Student: An exposed phenylalanine, flanked by other aromatic rings, marks this site on ribosome maturation factor RimM from Borreliella afzelii.

The target sequence is: MFIKGVILSSYGVNGYARIKSISNNFCDFINLKNNKVLLKKSNGFAIEVKVIDVNIKSNSLFLKFEGIDAPESVKPLIGFELWVDDSLASSLKEGEYYLGKLIGYTIVNDNRKLGEVVAFFEYLNNVFLEVKVGIKFFFIPFLSIYIGNIDAREKTIELKVLDLLR

The starting minibinder is: GRIRVRRRVRGVAIEVEAEGGLVEIRLRREDEDEDEDEDEEVNVTVQVPADQAELLLQALEQSRGTRRTRLIIEALRAYLEAARQ

Co-folded model of the target and the binder:
């Protein structure tokens, strides 16, 4: 499974939830309709729910979940991460699936923890990782001159050039 | 050389400074707008390699991002316009 979004708020009176898209793409949520997803809290609590509607307006993405029919049912879910089965990645570009797994990875240099990957952005074949270090954000190009070893077991990404984090 | 640009968008001061191959964008809220204590989200510093600024702008423009993302887009547009001159 990989993270695809975060519940930001309740919308309307029928139990829609406004979603932050980790990839910053809304249209690739359309294929979640009629599929089950996992809503997961950082403490490990999780529930499986079915997506029954995807609604995209201007600058906002909304999902409706089966059985969640009122604002008071959505509100306890604010801040939950939306996790999607790897099998649904076949409707996404292979690069997007891989990059989604990097969210939450720790940026390291010489075994020192520097920051955390919070998002990515892609245009054609150009990818940028957004990394948070305290109140600062850095856009690191996903290129071998900057990015070293990626360790899936330790969930770390080596940063080869510290100048980007001044 | 050195490029400095200042803009103001909806109560947020945008300062861009480019020197030594890096573009630094500083976003600072200037008003007392009390919407949900979002000062931390907007009061940020952002850095990107200067030779990646146009590609980053294109990547951000394809997204339906946050208020912070849209402010970064405005900053990058201002920087690239200034760099062209």
């Amino acid at each position: 499974m990989f993270i695809k979004g975060v519940i930001l708020s309740s919308y309307g009176v029928n139990g829609y939830a406004r979603i932050k898209s980790i990839s910053n793409n809304f249209c690739d949520f359309i294929n979640l309709k009629n599929n089950k997803v996992l809503l997961k809290k950082s403490n490990g609590f999780a529930i499986e729910v079915k997506v029954i509607d995807v609604n995209i307006k201007s600058n906002s993405l909304f999902l409706k979940f089966e059985g969640i029919d009122a604002p008071e049912s959505v509100k306890p879910l604010i801040g939950f991460e939306l996790w999607v089965d790897d099998s649904l990645a076949s409707s996404l570009k292979e690069g997007e699936y891989y990059l989604g797994k990097l969210i939450g990875y720790t940026i390291v240099n010489d075994n020192r923890k520097l920051g955390e990957v919070v998002a990515f952005f892609e245009y054609l074949n150009n990818v940028f990782l957004e990394v948070k270090v305290g109140i600062k954000f850095f856009f690191i190009p996903f290129l071998s001159i900057y990015i070293g070893n990626i360790d899936a077991r330790e969930k770390t990404i080596e940063l080869k050039v510290l100048d980007l984090l001044r | 050389g050195r490029i400095r640009v200042r803009r103001r968008v909806r109560g947020v001061a945008i300062e861009v400074e480019a020197e030594g191959g890096l573009v630094e964008i500083r976003l600072r809220r200037e008003d007392e707008d009390e919407d949900e204590d979002e000062d931390e989200e907007v009061n940020v510093t952002v850095q990107v390699p200067a030779d990646q600024a146009e590609l980053l702008l294109q990547a951000l423009e394809q997204s339906r991002g946050t208020r912070r993302t849209r402010l970064i887009i405005e900053a990058l547009r201002a920087y690239l316009e200034a760099a062209r001159q």

How do they meet?

Tutor: That ring is the target's Phe139, which touches binder Val46, Val48, Leu56, Leu60 and Ile72. The binder's fourth strand pairs with the strand carrying it, while the binder's first helix covers target Phe121, Tyr123 and Phe128. All structures and outcomes here are model predictions, so experiments might show something different.

Student: What do the binder mutations Pro49Leu and Gln58Arg do?

Tutor: The variant ranks higher, and both are kept. On the fourth strand, Leu49 retains target Pro141 and Leu164 and also reaches Tyr146, plausibly burying more hydrophobic surface. Arg58 lies against target Tyr123, as glutamine did. Neither mutation can be credited alone.

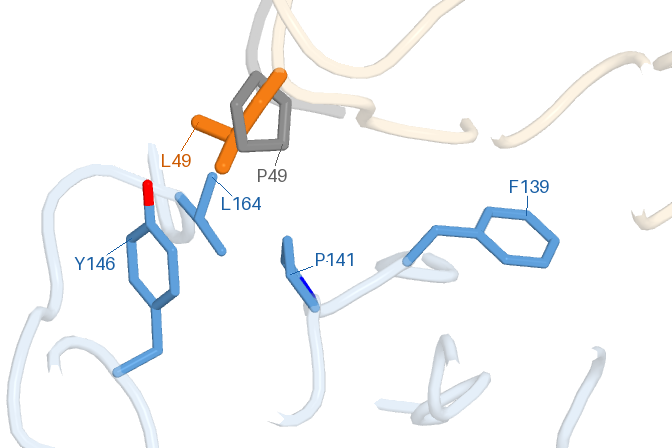
Pro49Leu, with the old side chain gray, the new one orange, and target Pro141, Tyr146 and Leu164 blue. In every panel, a dashed line is a polar contact in that particular model; a bond that most other predictions lack is treated as absent in the text.

Student: What about Val46Ile, Leu55Phe and Leu56Gln?

Tutor: This is a poorer predicted binder than the best design so far. Ile46 adds target Phe137 and Phe55 adds target Val127, but Gln56 puts a polar amide against target Phe128 and Phe139, which may outweigh those gains.

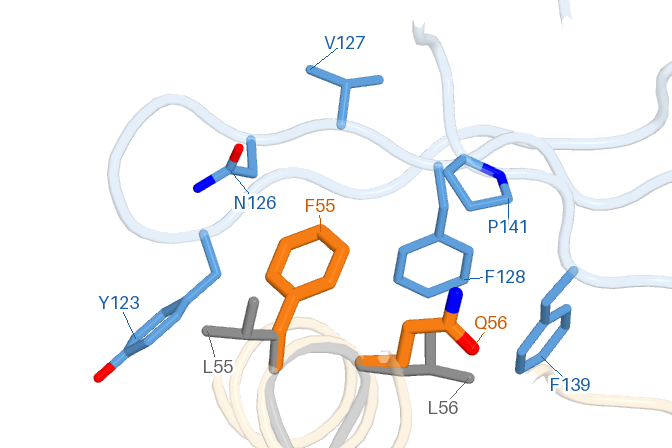
Leu55Phe and Leu56Gln near target Val127, Phe128 and Phe139, with the old binder overlaid on the new pose.

Student: And Glu41Asp, Leu49Ile and Gln52Met?

Tutor: The modelled interaction gets stronger, so all three carry forward. In the first helix, Met52 keeps target Phe128 and Pro141 and adds Cys27 and Ile30, nonpolar neighbours that should suit methionine. Ile49 keeps leucine's partners, and loop residue Asp41 newly touches target Phe137.

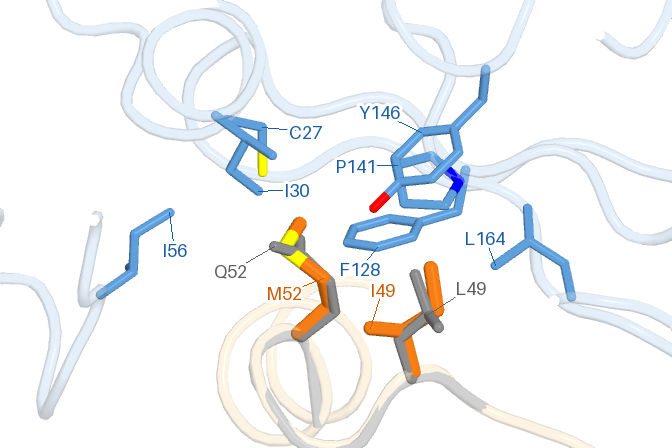
Leu49Ile and Gln52Met near target Cys27, Ile30, Pro141 and Tyr146, with the old binder overlaid on the new pose.

Student: How do Val23Ile, Gln62Arg and Gly65Arg fare?

Tutor: This variant is predicted to bind better and becomes the best design so far. Arg62 stays against target Tyr123 and adds a hydrogen bond to the backbone of Glu122, possibly anchoring the helix end. Binder positions 23 and 65 have no lasting target contact before or after.

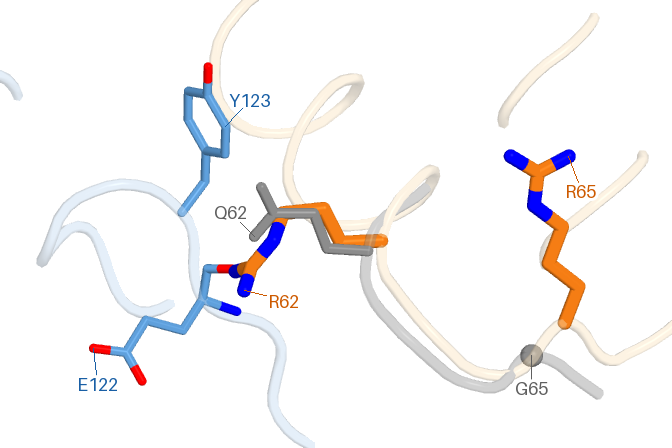
Gln62Arg and Gly65Arg, shown with target Glu122 and Tyr123.

Student: What happens with Thr45Ala and Arg58Met?

Tutor: The variant ranks far lower, and cannot be placed reliably on the target. Thr45 made backbone hydrogen bonds with target Ile135 and Phe137, while Arg58 touched target Ser58 and Tyr123. Alanine favors strands less than threonine does, but that explanation is conjecture.

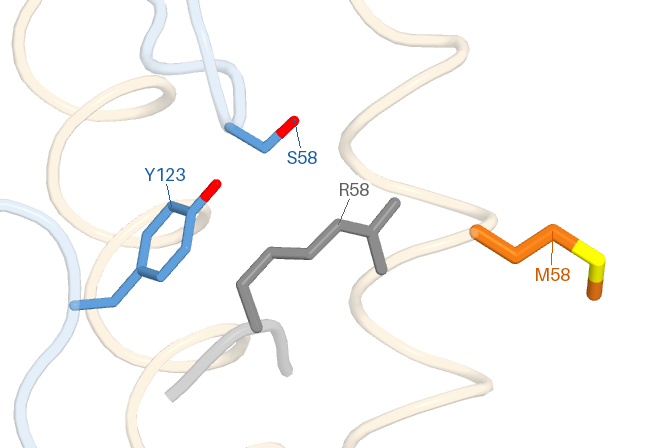
Arg58Met beside target Ser58 and Tyr123, with the variant overlaid on the earlier pose.

Student: And Leu55Phe, Arg58Met and Arg62Ala?

Tutor: Predicted binding is much worse. Leu55 touched target Phe26, Ile56, Ser58, Tyr123, Asn126 and Phe128, whereas phenylalanine keeps only Asn126 and Phe128. Met58 loses target Ser58, and Ala62 loses the bond to target Glu122, so the helix seems to loosen at several points.

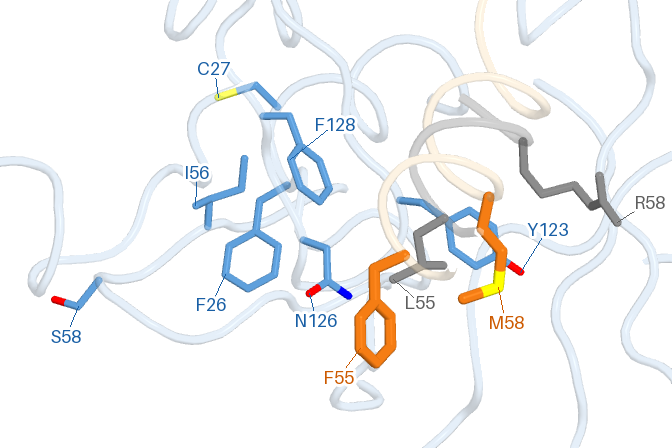
Leu55Phe and Arg58Met among target Phe26, Ile56, Ser58, Tyr123 and Phe128.

Student: What comes of Leu56Met with Leu60Tyr?

Tutor: They make a far poorer predicted binder. Met56 still meets target Phe128 and Phe139, and Tyr60 still meets target Phe121 and Phe139. However, binder Ala59 loses target Phe121 and binder Ile49 loses target Tyr146, suggesting that the new shapes disturb a snug fit.

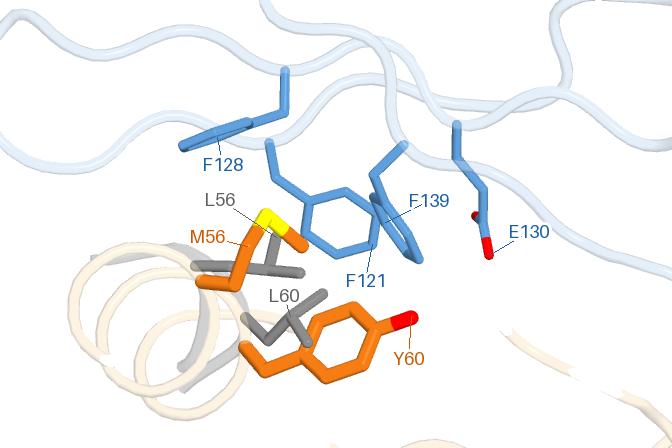
Leu56Met and Leu60Tyr beside target Phe121, Phe128 and Phe139.

Student: How about Met52Gln and Ile72Thr?

Tutor: The ranking is about the same, and neither is adopted. Gln52 gives up target Cys27 and Ile30, and the smaller Thr72, in the second helix, only grazes target Phe139. These losses don't explain the level result, and they caution against crediting Met52 alone for the earlier gain.

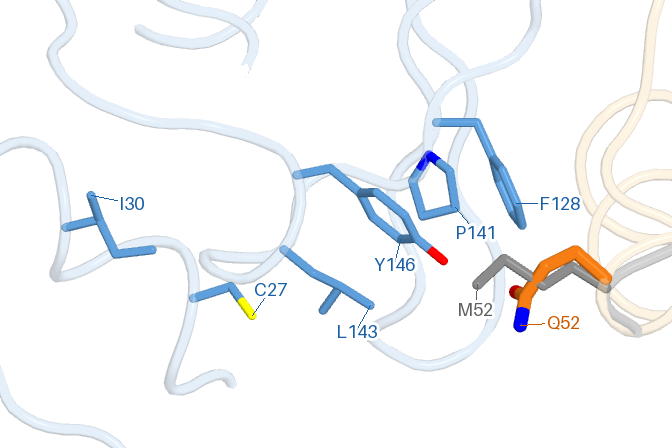
Met52Gln near target Cys27, Ile30, Phe128 and Pro141.

Student: What do Val44Lys, Leu56Ile and Arg58Ile do?

Tutor: The modelled interaction gets much weaker, leaving no trustworthy arrangement to inspect. Val44 rested on target Ile135 and Phe137, a greasy surface that may not suit charged lysine. Isoleucines at 56 and 58 could also strain the binder's helix.

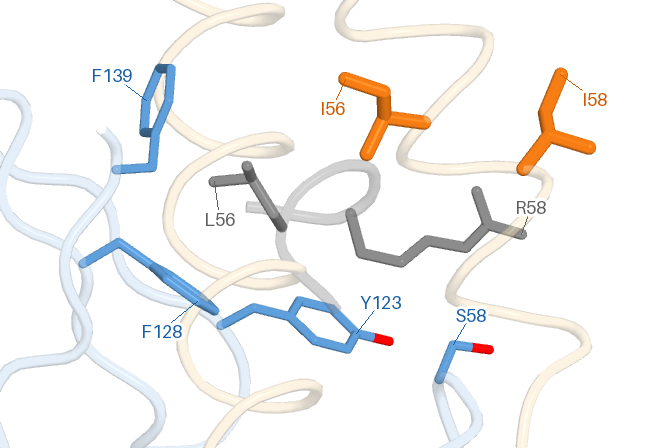
Leu56Ile and Arg58Ile near target Tyr123, Phe128 and Phe139, with the variant overlaid on the earlier pose.

Student: And Asn43Asp, Leu55Lys and Arg68Ser?

Tutor: That variant ranks far lower. Ser68 loses arginine's salt bridge to target Glu130 and its contact with Phe137. Lys55 retains only target Asn126 and Phe128, and Asp43 loses a faint touch on target Ile135. Lost charge pairing and lost burial could both contribute.

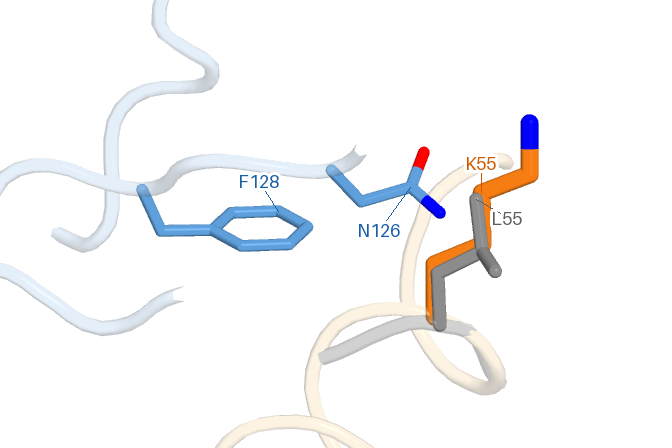
Leu55Lys beside target Asn126 and Phe128, with the old binder overlaid on the new pose.

Student: What about Gln47Tyr with Arg58Trp?

Tutor: Predicted binding hardly changes, so the best design so far stays. Tyr47 trades target Arg166 for Lys136 but preserves the backbone hydrogen bonds to Phe137 and Phe139. Trp58 keeps target Tyr123 and swaps Ser58 for Asn59. Both positions seem to have room for a ring.

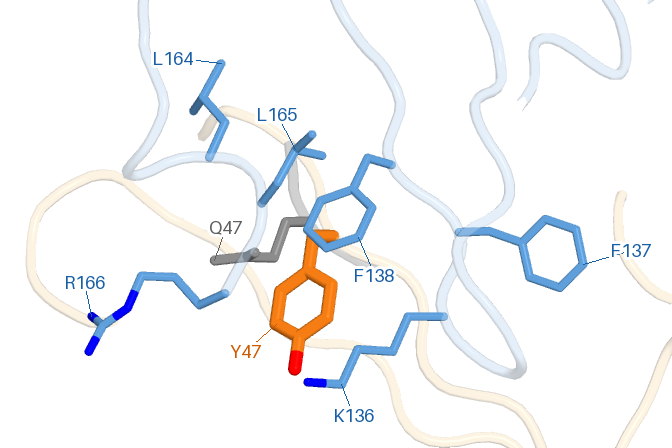
Gln47Tyr near target Lys136, Phe138 and Arg166.

Student: How do Val44Arg and Glu54His turn out?

Tutor: The variant is predicted to bind far worse, and its placement is uncertain. Glu54 had touched target Lys57 and hydrogen-bonded to the backbone of Ser58. A positive charge again replaces binder Val44, which hints that this position should stay nonpolar, though neither variant isolates it.

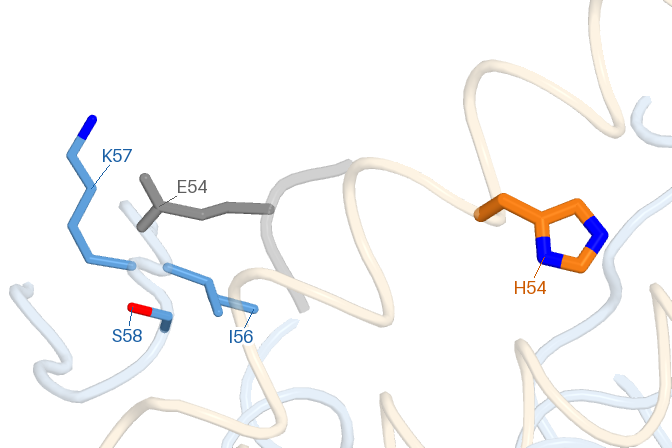
Glu54His beside target Lys57 and Ser58, with the variant overlaid on the earlier pose.

Student: And Leu56Gln with Ser63Val?

Tutor: The modelled interaction gets weaker. Loop residue Val63 touches target Phe121 as serine did, and Gln56 remains against target Phe128 and Phe139. Both variants with Gln56 rank lower, consistent with a cost for burying an amide among rings.

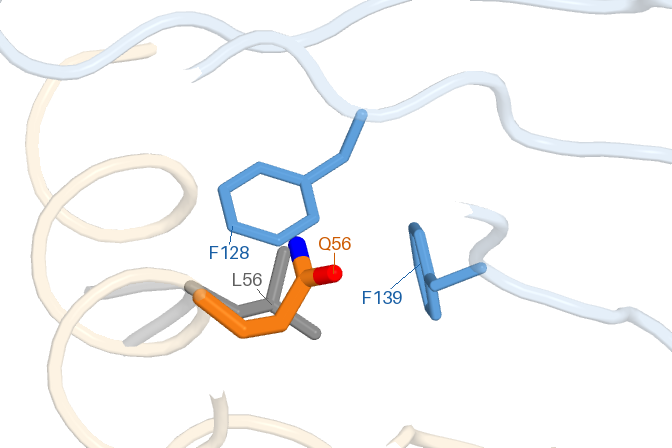
Leu56Gln beside target Phe128 and Phe139, with the old binder overlaid on the new pose.

Student: What follows from Gln47Tyr, Leu55Val and Ala59Val?

Tutor: The variant ranks about level and is not carried forward. Tyr47 again preserves the strand pairing. Val55 keeps target Ile56, Asn126 and Phe128, loses leucine's other partners and gains Cys27, while Val59 keeps alanine's neighbours. Compact aliphatic side chains appear acceptable at 55 and 59.

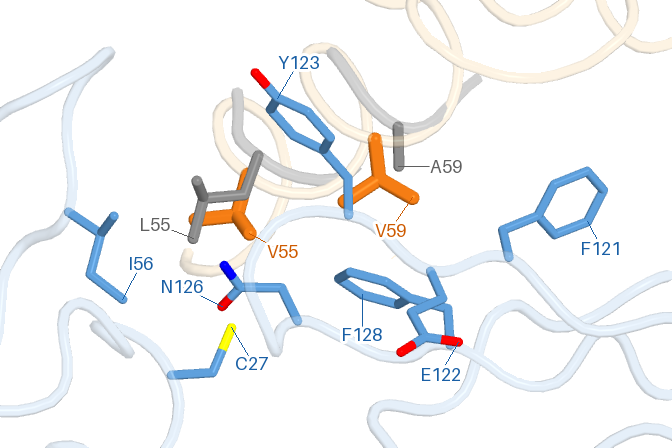
Leu55Val and Ala59Val among target Cys27, Ile56, Phe121, Tyr123 and Phe128.

Student: And Val46Ile, Glu54Thr and Leu60Phe?

Tutor: This is a much poorer predicted binder. Ile46 loses target Phe137, and Thr54 lets go of target Lys57 and Ser58. Phe60 still meets target Phe121 and Phe139, but its bulk may shift the helix, since binder Met52 also loses target Cys27 and Ile30.

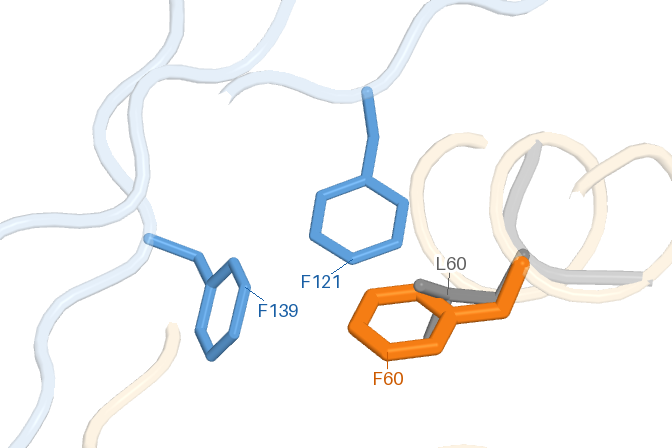
Leu60Phe beside target Phe121 and Phe139, with the old binder overlaid on the new pose.

Student: Which design is best overall?

Tutor: The one carrying Val23Ile, Glu41Asp, Pro49Ile, Gln52Met, Gln58Arg, Gln62Arg and Gly65Arg. It ranks far higher than the start, and its interface is predicted with confidence.

Its sequence is: GRIRVRRRVRGVAIEVEAEGGLIEIRLRREDEDEDEDEDEDVNVTVQVIADMAELLLRALERSRRTRRTRLIIEALRAYLEAARQ

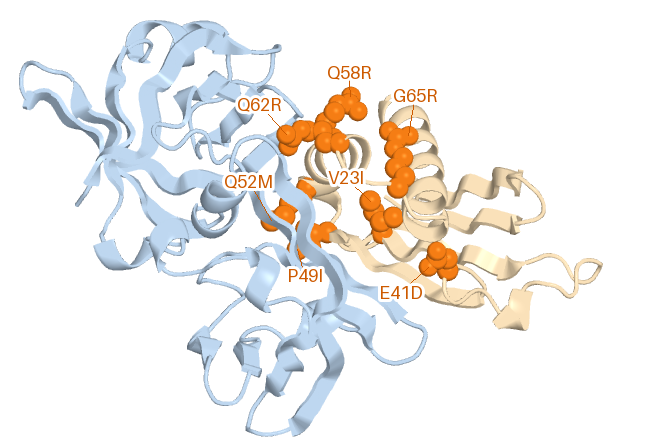
The final complex, with the target pale blue, the binder pale orange and side chains that differ from the start as orange spheres.

Student: So what does this target want from a binder?

Tutor: The predictions favor a strand whose positions 45 and 47 pair with the backbone of target Ile135, Phe137 and Phe139, with valines at binder 44 and 46 and leucine or isoleucine at 49. Over the target's aromatic rings, they favor an aliphatic helix face: leucine or valine at 55, leucines at 56 and 60, and something small at 59. Around that core, binder Glu54, Arg62 and Arg68 supply polar links to target Ser58, Glu122 and Glu130, respectively.

Because the mutations come in groups, what to avoid is inferred: positive charge at binder 44 or 55, an amide at 56, aromatic rings at 55 or 60, and short side chains that break those polar links.